# Tuning a minibinder against an AraC effector-binding domain

The target is an AraC effector-binding domain-containing protein from Bacillales, possibly just one domain of the full protein. Its binding site spans two helical regions and the strands and loops between them, mixing aromatic, aliphatic and charged side chains.

Target sequence: MPEVKQLSELKLVGIRVLCPGEQYVIEIPKASKVLSERMDEIANVVNPSLQLGAFVVEHSSNEEDGYWVCVEVSEYEEIPKDMFALTIPAQMYAVLRHRGANVEIKQAYNELHQWIEVNGYQRLANKWHLEAFHECADPANIDVELMDTVAFEV

The starting design, a 69-residue minibinder: MTREERVDRLLNWIENASGSALYAAFQRMKKEGQPKLAEGAWDLAELFAKGDYTEEEKRKKVEELVDSI

Predicted structure:
């Protein structure tokens, strides 16, 4: 069952993936592996077992374009070589936690989007979208929170 | 990217990618003007998960998708 959460500002450190969309399926897992291998270089990690994906779905600026593979930090310190800080403003999210097969994610997003519409929210596709990965090693059994940024419908 | 490289990458996408990579890839491909290719690849992912296809059969279906765009 989806739910709405208000989150405060998030400080993220990670790797920006920017390539043609059909290459994301190769490049995003590579970035996730690099982030895991280099986790000890990042100061103040809140939860090293929880990687966050961040991207703006539509109408991103050139500086916002891409998919960031990140972890949350409690405060910024020196950012490792070839990593970047990404600060997500305080936003309201509609959240669906999917535990199941990787290929079912399209259905999970359809469920989330329908729930948002029925419950009187509007998706903010020009704001940061988040995916919080609790488990993703086995494609048959992933555990991910799908987090669409929303506002009350006008 | 060559046709064969595209076919190879889409096959890998369909069989092995995480769900986040699939959704993000789909959305970016829409921005790039390729929504039919993205939707077709996602439909093939569902098809391959539910059926018993040989590797040759899977490749052929992906080739047909790439060639249809």

All structures here are computer models, and all effects on binding are predicted from them rather than measured. Each step mutates the incumbent, the best design so far, and is compared with it.

## 1. In which direction do asparagine in place of Tyr23 and lysine in place of Glu32 push binding?

Sharply downward, the prediction says. On the binder's second helix, Tyr23 lies against the target's Phe55, Tyr109, His113 and His129, while Glu32 touches target Pro20 and hydrogen-bonds to Gly21's backbone. The variant has no reliable bound arrangement, and either mutation could be responsible.

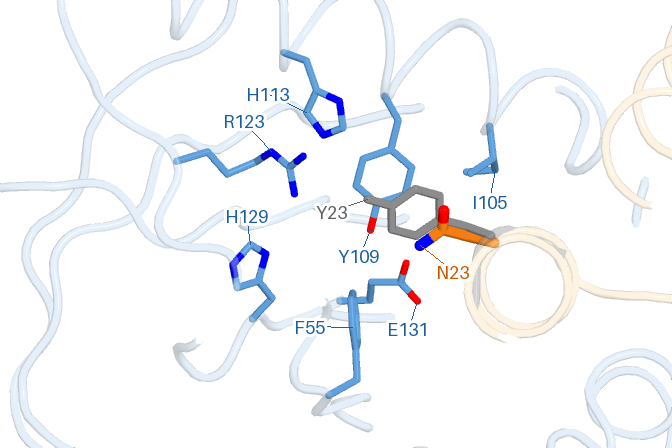
Asparagine in place of Tyr23 near target Phe55, Tyr109 and His113, with the old side chain gray, the new one orange and target residues blue. In every panel, a dashed line is a polar contact in that particular model; the text counts only contacts that most of the models share.

## 2. How should the variant with tyrosine in place of Trp42 rank against the incumbent?

Above it in predicted binding, so it becomes the incumbent. Trp42, on the third helix, rests on the target's Ile105 and Lys106. Tyrosine packs against Val103 and Lys106 and hydrogen-bonds to their backbone, a plausible source of the gain. Binder Tyr23 also shifts from target Phe55 toward Ile105 and Lys106.

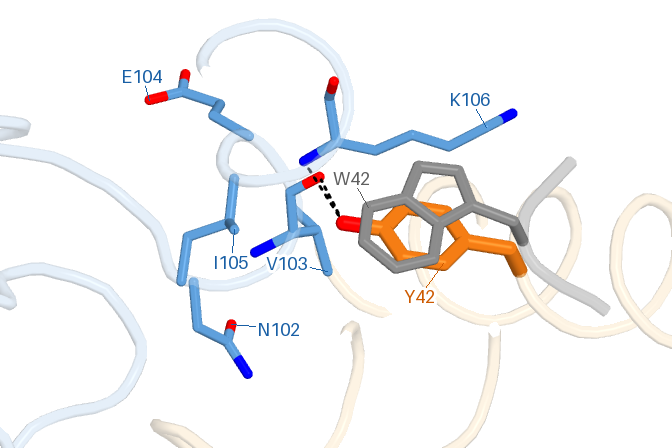
Tyrosine in place of Trp42, with target Val103, Ile105 and Lys106.

## 3. Phenylalanine in place of Tyr23: good idea or bad idea?

Neither, really: predicted binding holds steady, and the incumbent stays. Both rings pack against the target's Ile105, Lys106 and Tyr109, suggesting that the hydroxyl adds little.

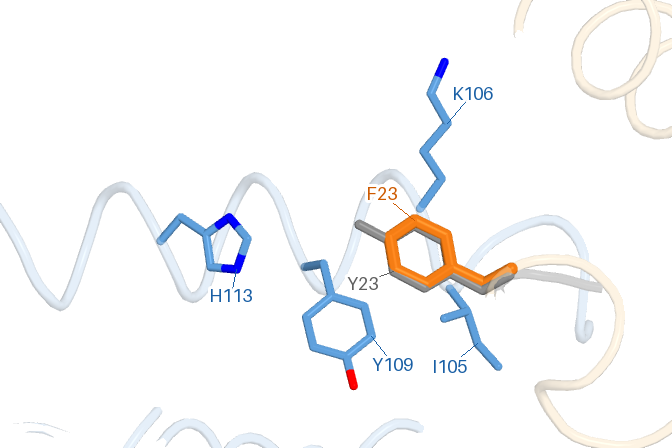
Phenylalanine in place of Tyr23, with target Ile105, Lys106 and Tyr109.

## 4. Which way does leucine in place of Ala24 move binding?

Steeply downward, by prediction. The binder's Ala24 sits on the second helix against target Tyr24 and Tyr67. With leucine, no convincing complex emerges, probably because those rings leave room for little more than a methyl group.

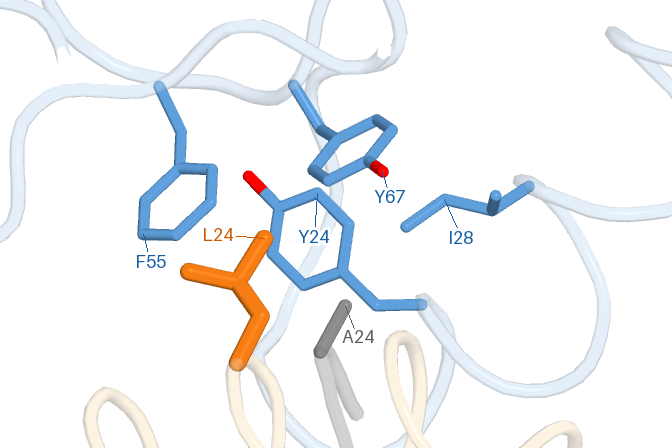
Leucine in place of Ala24, with target Tyr24, Phe55 and Tyr67.

## 5. Where does glutamine in place of Glu32 rank?

Below the incumbent in computed binding. Glutamine keeps the hydrogen bond to the target's Gly21 backbone but loses contact with Pro20. Elsewhere, binder Arg28 loses its hydrogen bond to target Tyr24, and binder Arg9 its salt bridge to target Glu22. A neutral amide may hold this loop less well than a carboxylate.

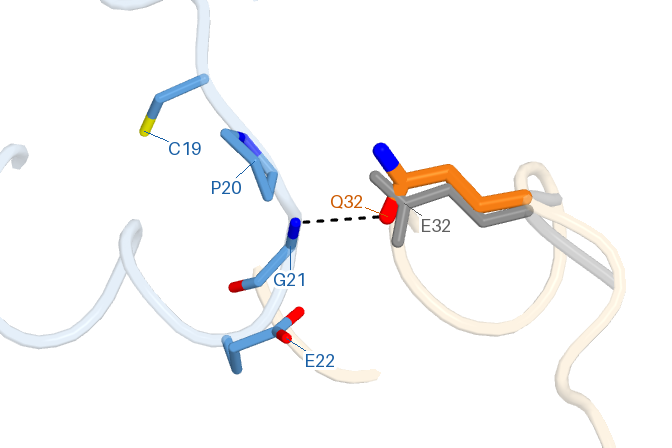
Glutamine in place of Glu32, with target Pro20 and Gly21.

## 6. Are isoleucine in place of Phe26 and aspartate in place of Glu46 a good idea?

A bad one: predicted binding drops. Phe26, on the second helix, leans on target Lys106, whereas isoleucine finds no lasting partner. On the third helix, Asp46 trades packing on target Val103 for a hydrogen bond to Gln107. Both give up packing, so neither can be singled out.

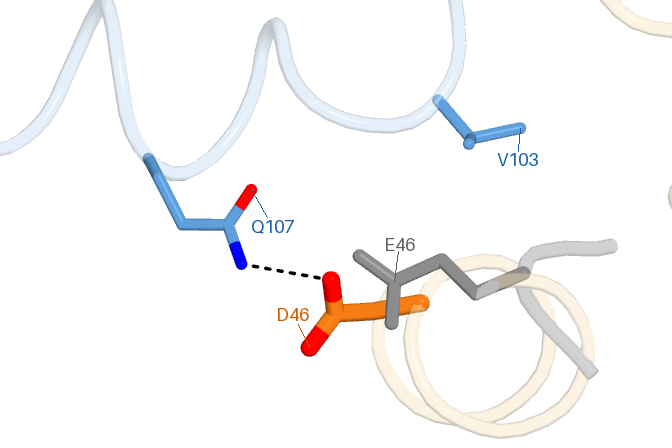
Aspartate in place of Glu46, with target Val103 and Gln107.

## 7. Where do methionine in place of Ala21 and glycine in place of Ala49 send binding?

Far downward in the model. Methionine, on the second helix, meets the same target residues as alanine: Val25, Ile28 and Pro29. Glycine, on the third, only grazes the target Val103 that Ala49 covers, and binder Tyr23 slips off target Ile105 and Lys106. Crowding at 21, lost packing at 49, or both could explain the drop.

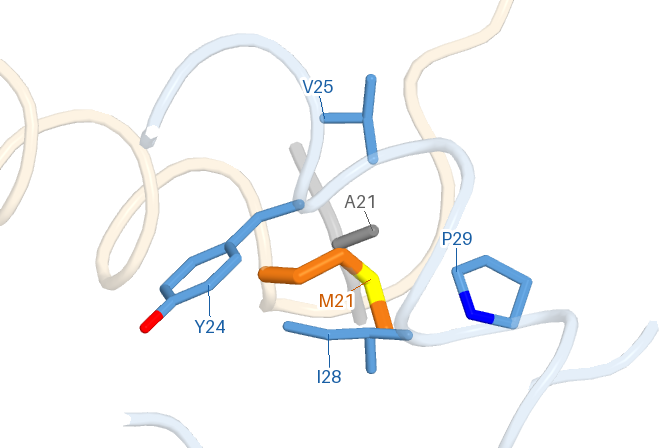
Methionine in place of Ala21, with target Val25, Ile28 and Pro29.

## 8. How does lysine in place of Glu46 compare with the incumbent?

Level in predicted binding, so it is not adopted. Both side chains pack on the target's Val103 despite their opposite charges, which suggests that the carbon stem makes the contact.

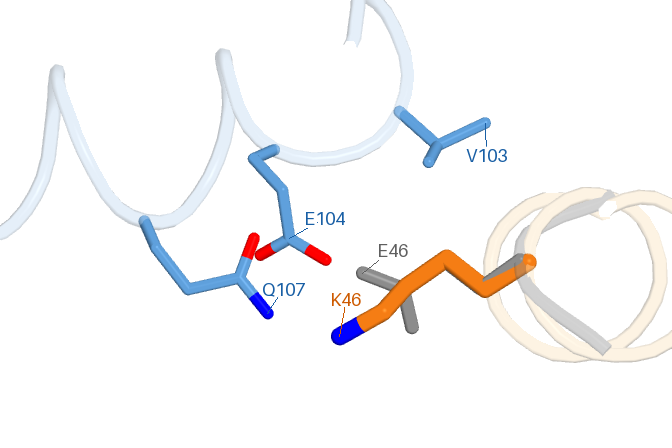
Lysine in place of Glu46, with target Val103, Glu104 and Gln107.

## 9. Phenylalanine in place of Trp13 and arginine in place of Ala25: good or bad for binding?

Bad: expected affinity falls steeply, with no dependable bound model. Trp13, on the first helix, covers target Glu22 and Val25. Ala25, on the second, just brushes target Gly21, Tyr24 and Val25. Arginine may be too large for that gap, but the mutations are not tested separately.

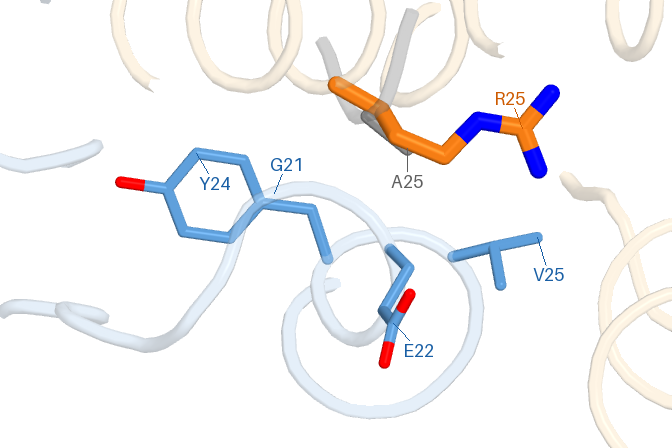
Arginine in place of Ala25, with target Gly21, Tyr24 and Val25.

## 10. In which direction do lysine in place of Asn16 and leucine in place of Gly19 push binding?

Downward, as modelled. At the end of the first helix, Asn16 packs on target Ile26, while lysine only skims Val25. In the following loop, Gly19 makes glancing contacts, while leucine touches target Cys136 and forms a backbone hydrogen bond to Asn102. The lost packing or the loss of glycine's flexibility may outweigh those additions.

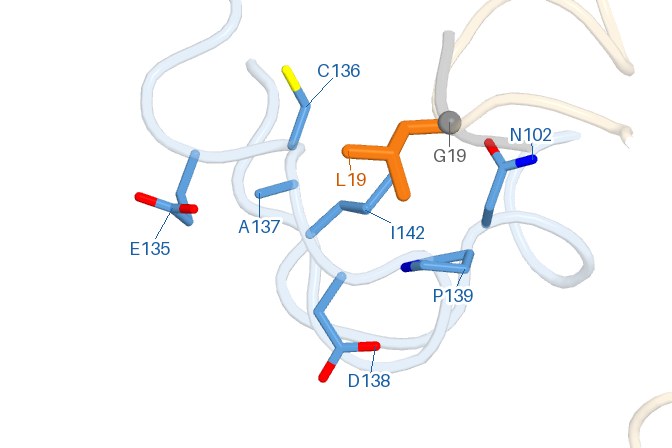
Leucine in place of Gly19, with target Asn102, Cys136 and Pro139.

## 11. How should serine in place of Asn16 be ranked?

Level with the incumbent in predicted binding, and the incumbent stays. Serine rests on target Val25 instead of Ile26, and other contacts come and go. Asparagine's touch on Ile26 therefore looks dispensable.

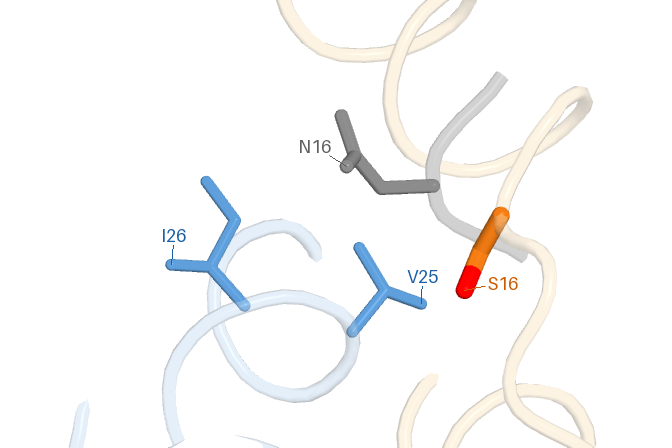
Serine in place of Asn16, with target Val25 and Ile26.

## 12. Is tyrosine in place of Ala21 a good idea?

No: predicted binding drops sharply. The ring keeps target Ile28 and Pro29 and reaches Tyr67 and Phe133, but leaves Val25. Binder Tyr23 and Phe26 both lose target Lys106. As with methionine, bulk here seems to displace the second helix, and this time no other mutation is involved.

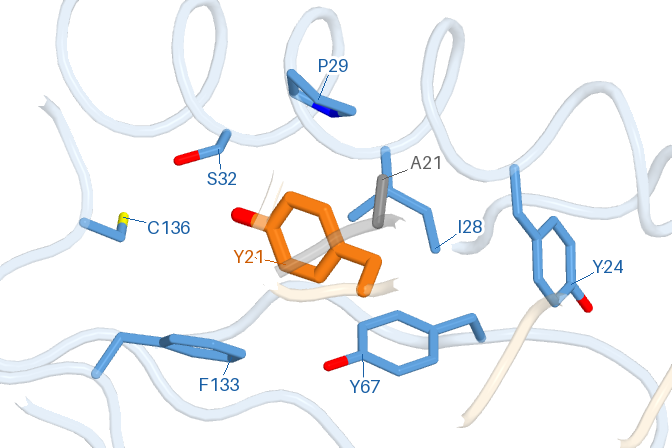
Tyrosine in place of Ala21, with target Ile28, Pro29, Tyr67 and Phe133.

## 13. Which way does asparagine in place of Glu32 take binding?

Downward in the prediction. Asparagine holds neither target Pro20 nor Gly21, probably because it is too short. New hydrogen bonds from binder Ser20 to target Tyr67 and Glu131 apparently do not compensate.

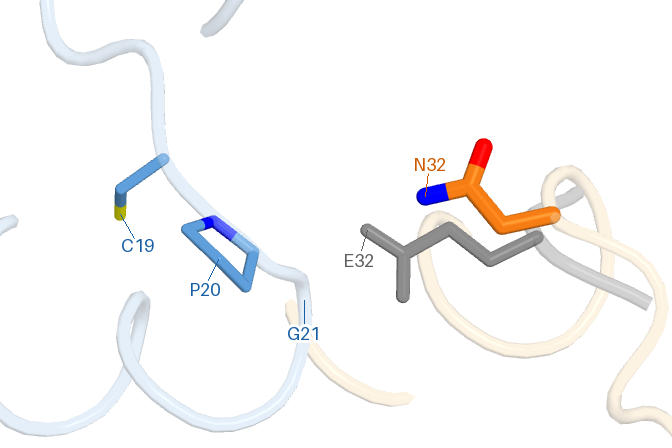
Asparagine in place of Glu32, with target Cys19, Pro20 and Gly21.

## 14. Where does phenylalanine in place of Glu32 stand against the incumbent?

Far below it in predicted binding, with no trustworthy complex. The ring cannot make glutamate's hydrogen bond to the target's Gly21 backbone, and its bulk may also crowd the loop.

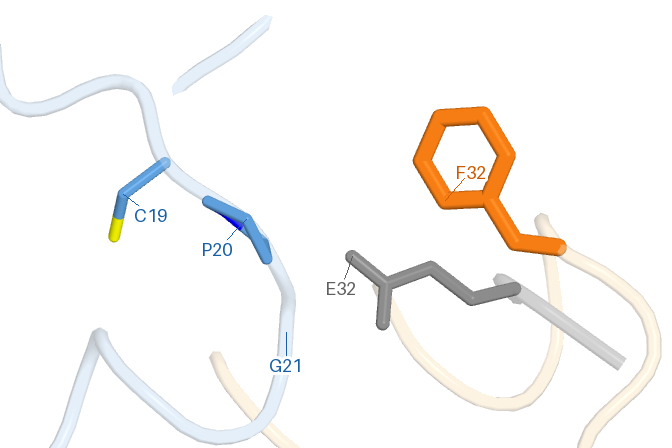
Phenylalanine in place of Glu32, with target Cys19, Pro20 and Gly21.

## 15. Proline in place of Ala25: good idea or bad idea?

Bad idea; computed binding falls a long way. Proline packs on target Tyr24 and Val25, which alanine only brushes, so the contacts do not explain the loss. Lacking a backbone amide hydrogen, proline probably distorts the binder's second helix.

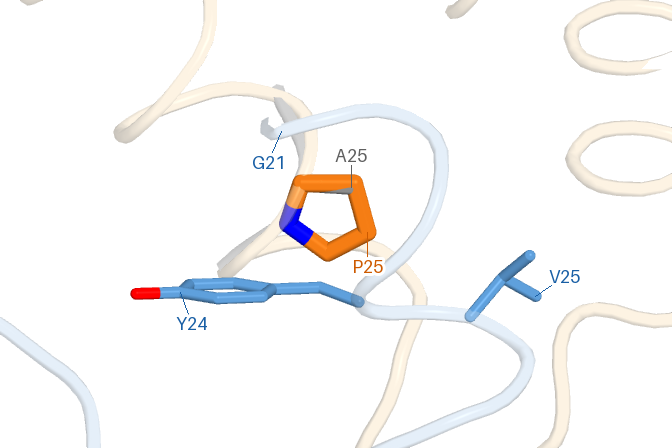
Proline in place of Ala25, with target Gly21, Tyr24 and Val25.

## 16. In which direction does lysine in place of Arg28 push binding?

Downward, by prediction. Lysine keeps all of this second-helix arginine's interactions: a salt bridge with target Asp65, hydrogen bonds to Tyr24 and the Cys19 backbone, and packing on Gly21 and Tyr24. The change shows elsewhere, as binder Ala21 leaves target Val25 and Pro29. Arginine's broad, flat tip may seat the helix better.

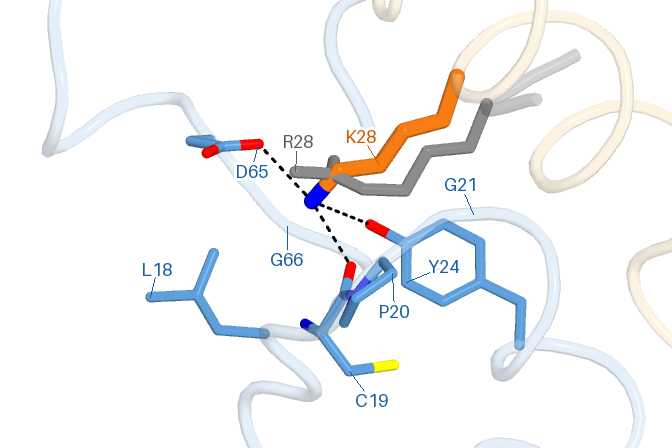
Lysine in place of Arg28, with target Cys19, Gly21, Tyr24 and Asp65.

## 17. How should arginine in place of Glu46 be ranked?

Level with the incumbent in modelled binding, so Glu46 stays. Like glutamate and lysine, arginine packs on target Val103, further evidence that charge matters little here.

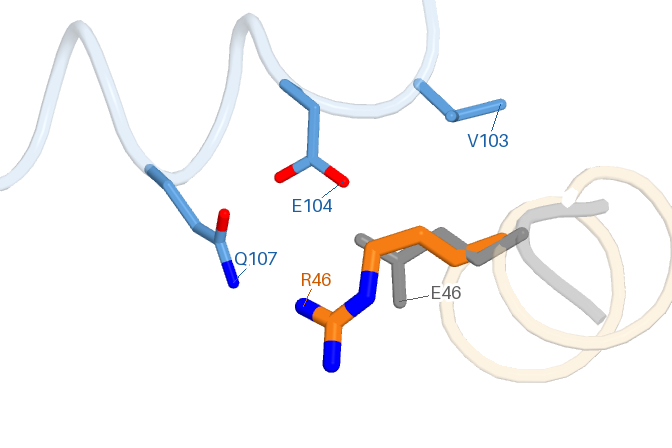
Arginine in place of Glu46, with target Val103, Glu104 and Gln107.

## 18. Are lysine in place of Trp13 and tyrosine in place of Phe26 good or bad for binding?

Good: predicted affinity rises, and both pass into the new incumbent. Lys13 keeps tryptophan's packing on target Glu22 and Val25, adds Ile26, and forms a salt bridge with Glu22, while binder Arg9 loses its own. Tyr26 leans on target Lys106 just as phenylalanine does. The new contacts make lysine a tempting explanation, but neither mutation is tested alone.

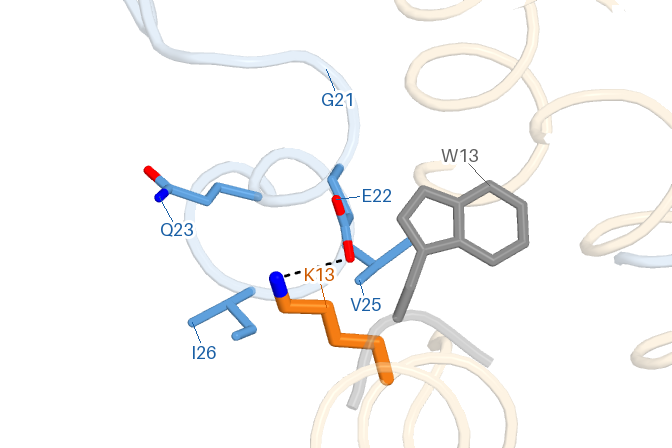
Lysine in place of Trp13, with target Glu22, Val25 and Ile26.

## 19. Which way does threonine in place of Ser18 move binding?

Nowhere; predicted binding stays put, and the incumbent remains. Both residues only graze target Pro29 and Asn102 from the binder's loop, so the extra methyl seems to have little to grip.

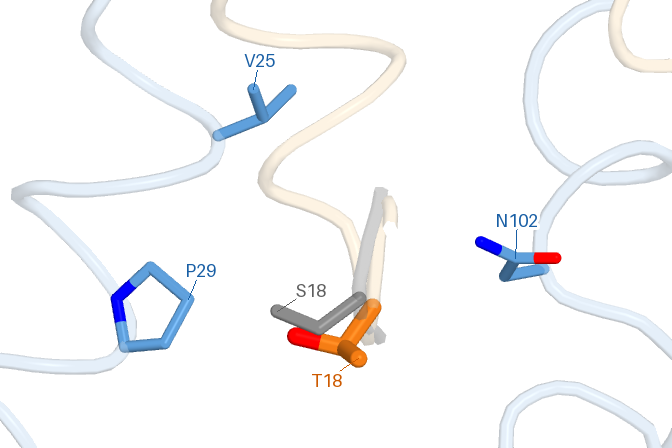
Threonine in place of Ser18, with target Val25, Pro29 and Asn102.

## What this target wants from a binder

The best design comes from step 18 and carries Lys13, Tyr26 and Tyr42. Its modelled interface is confident, and its predicted binding is far better than the starting design's.

Final sequence: MTREERVDRLLNKIENASGSALYAAYQRMKKEGQPKLAEGAYDLAELFAKGDYTEEEKRKKVEELVDSI

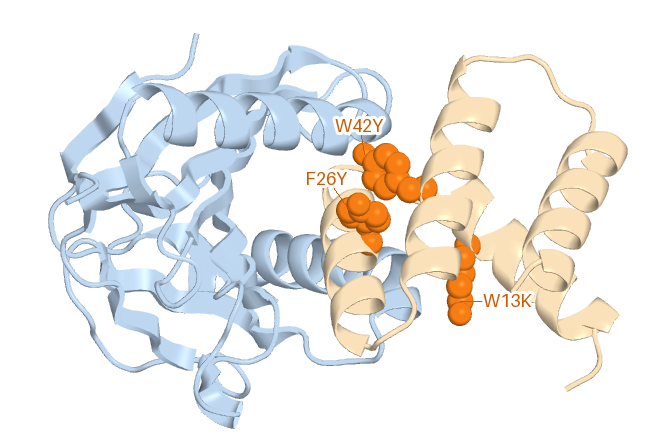
The final complex, with the target pale blue, the binder pale orange and the side chains that differ from the start as orange spheres.

The binder's second helix carries much of the interface. The predictions favor alanine at 21, 24 and 25, where it runs close to the target, and an aromatic ring at 23 against target Ile105, Lys106 and Tyr109. They also favor arginine at 28 for target Asp65, Tyr24 and the Cys19 backbone, and glutamate at 32 for the target's Gly21 backbone.

On the flanks, they favor tyrosine at 42, which both packs and hydrogen-bonds to the target's backbone. Lysine at 13, facing target Glu22, and tyrosine at 26, over target Lys106, are favored as a pair. Position 46 accepts long side chains of either charge, while 16 and 18 tolerate the small polar swaps tried.

The predictions argue against bulk at 21 or 24, proline at 25, and even conservative replacements for Arg28 or Glu32. Extra contacts appear to be worth little when they unseat the second helix.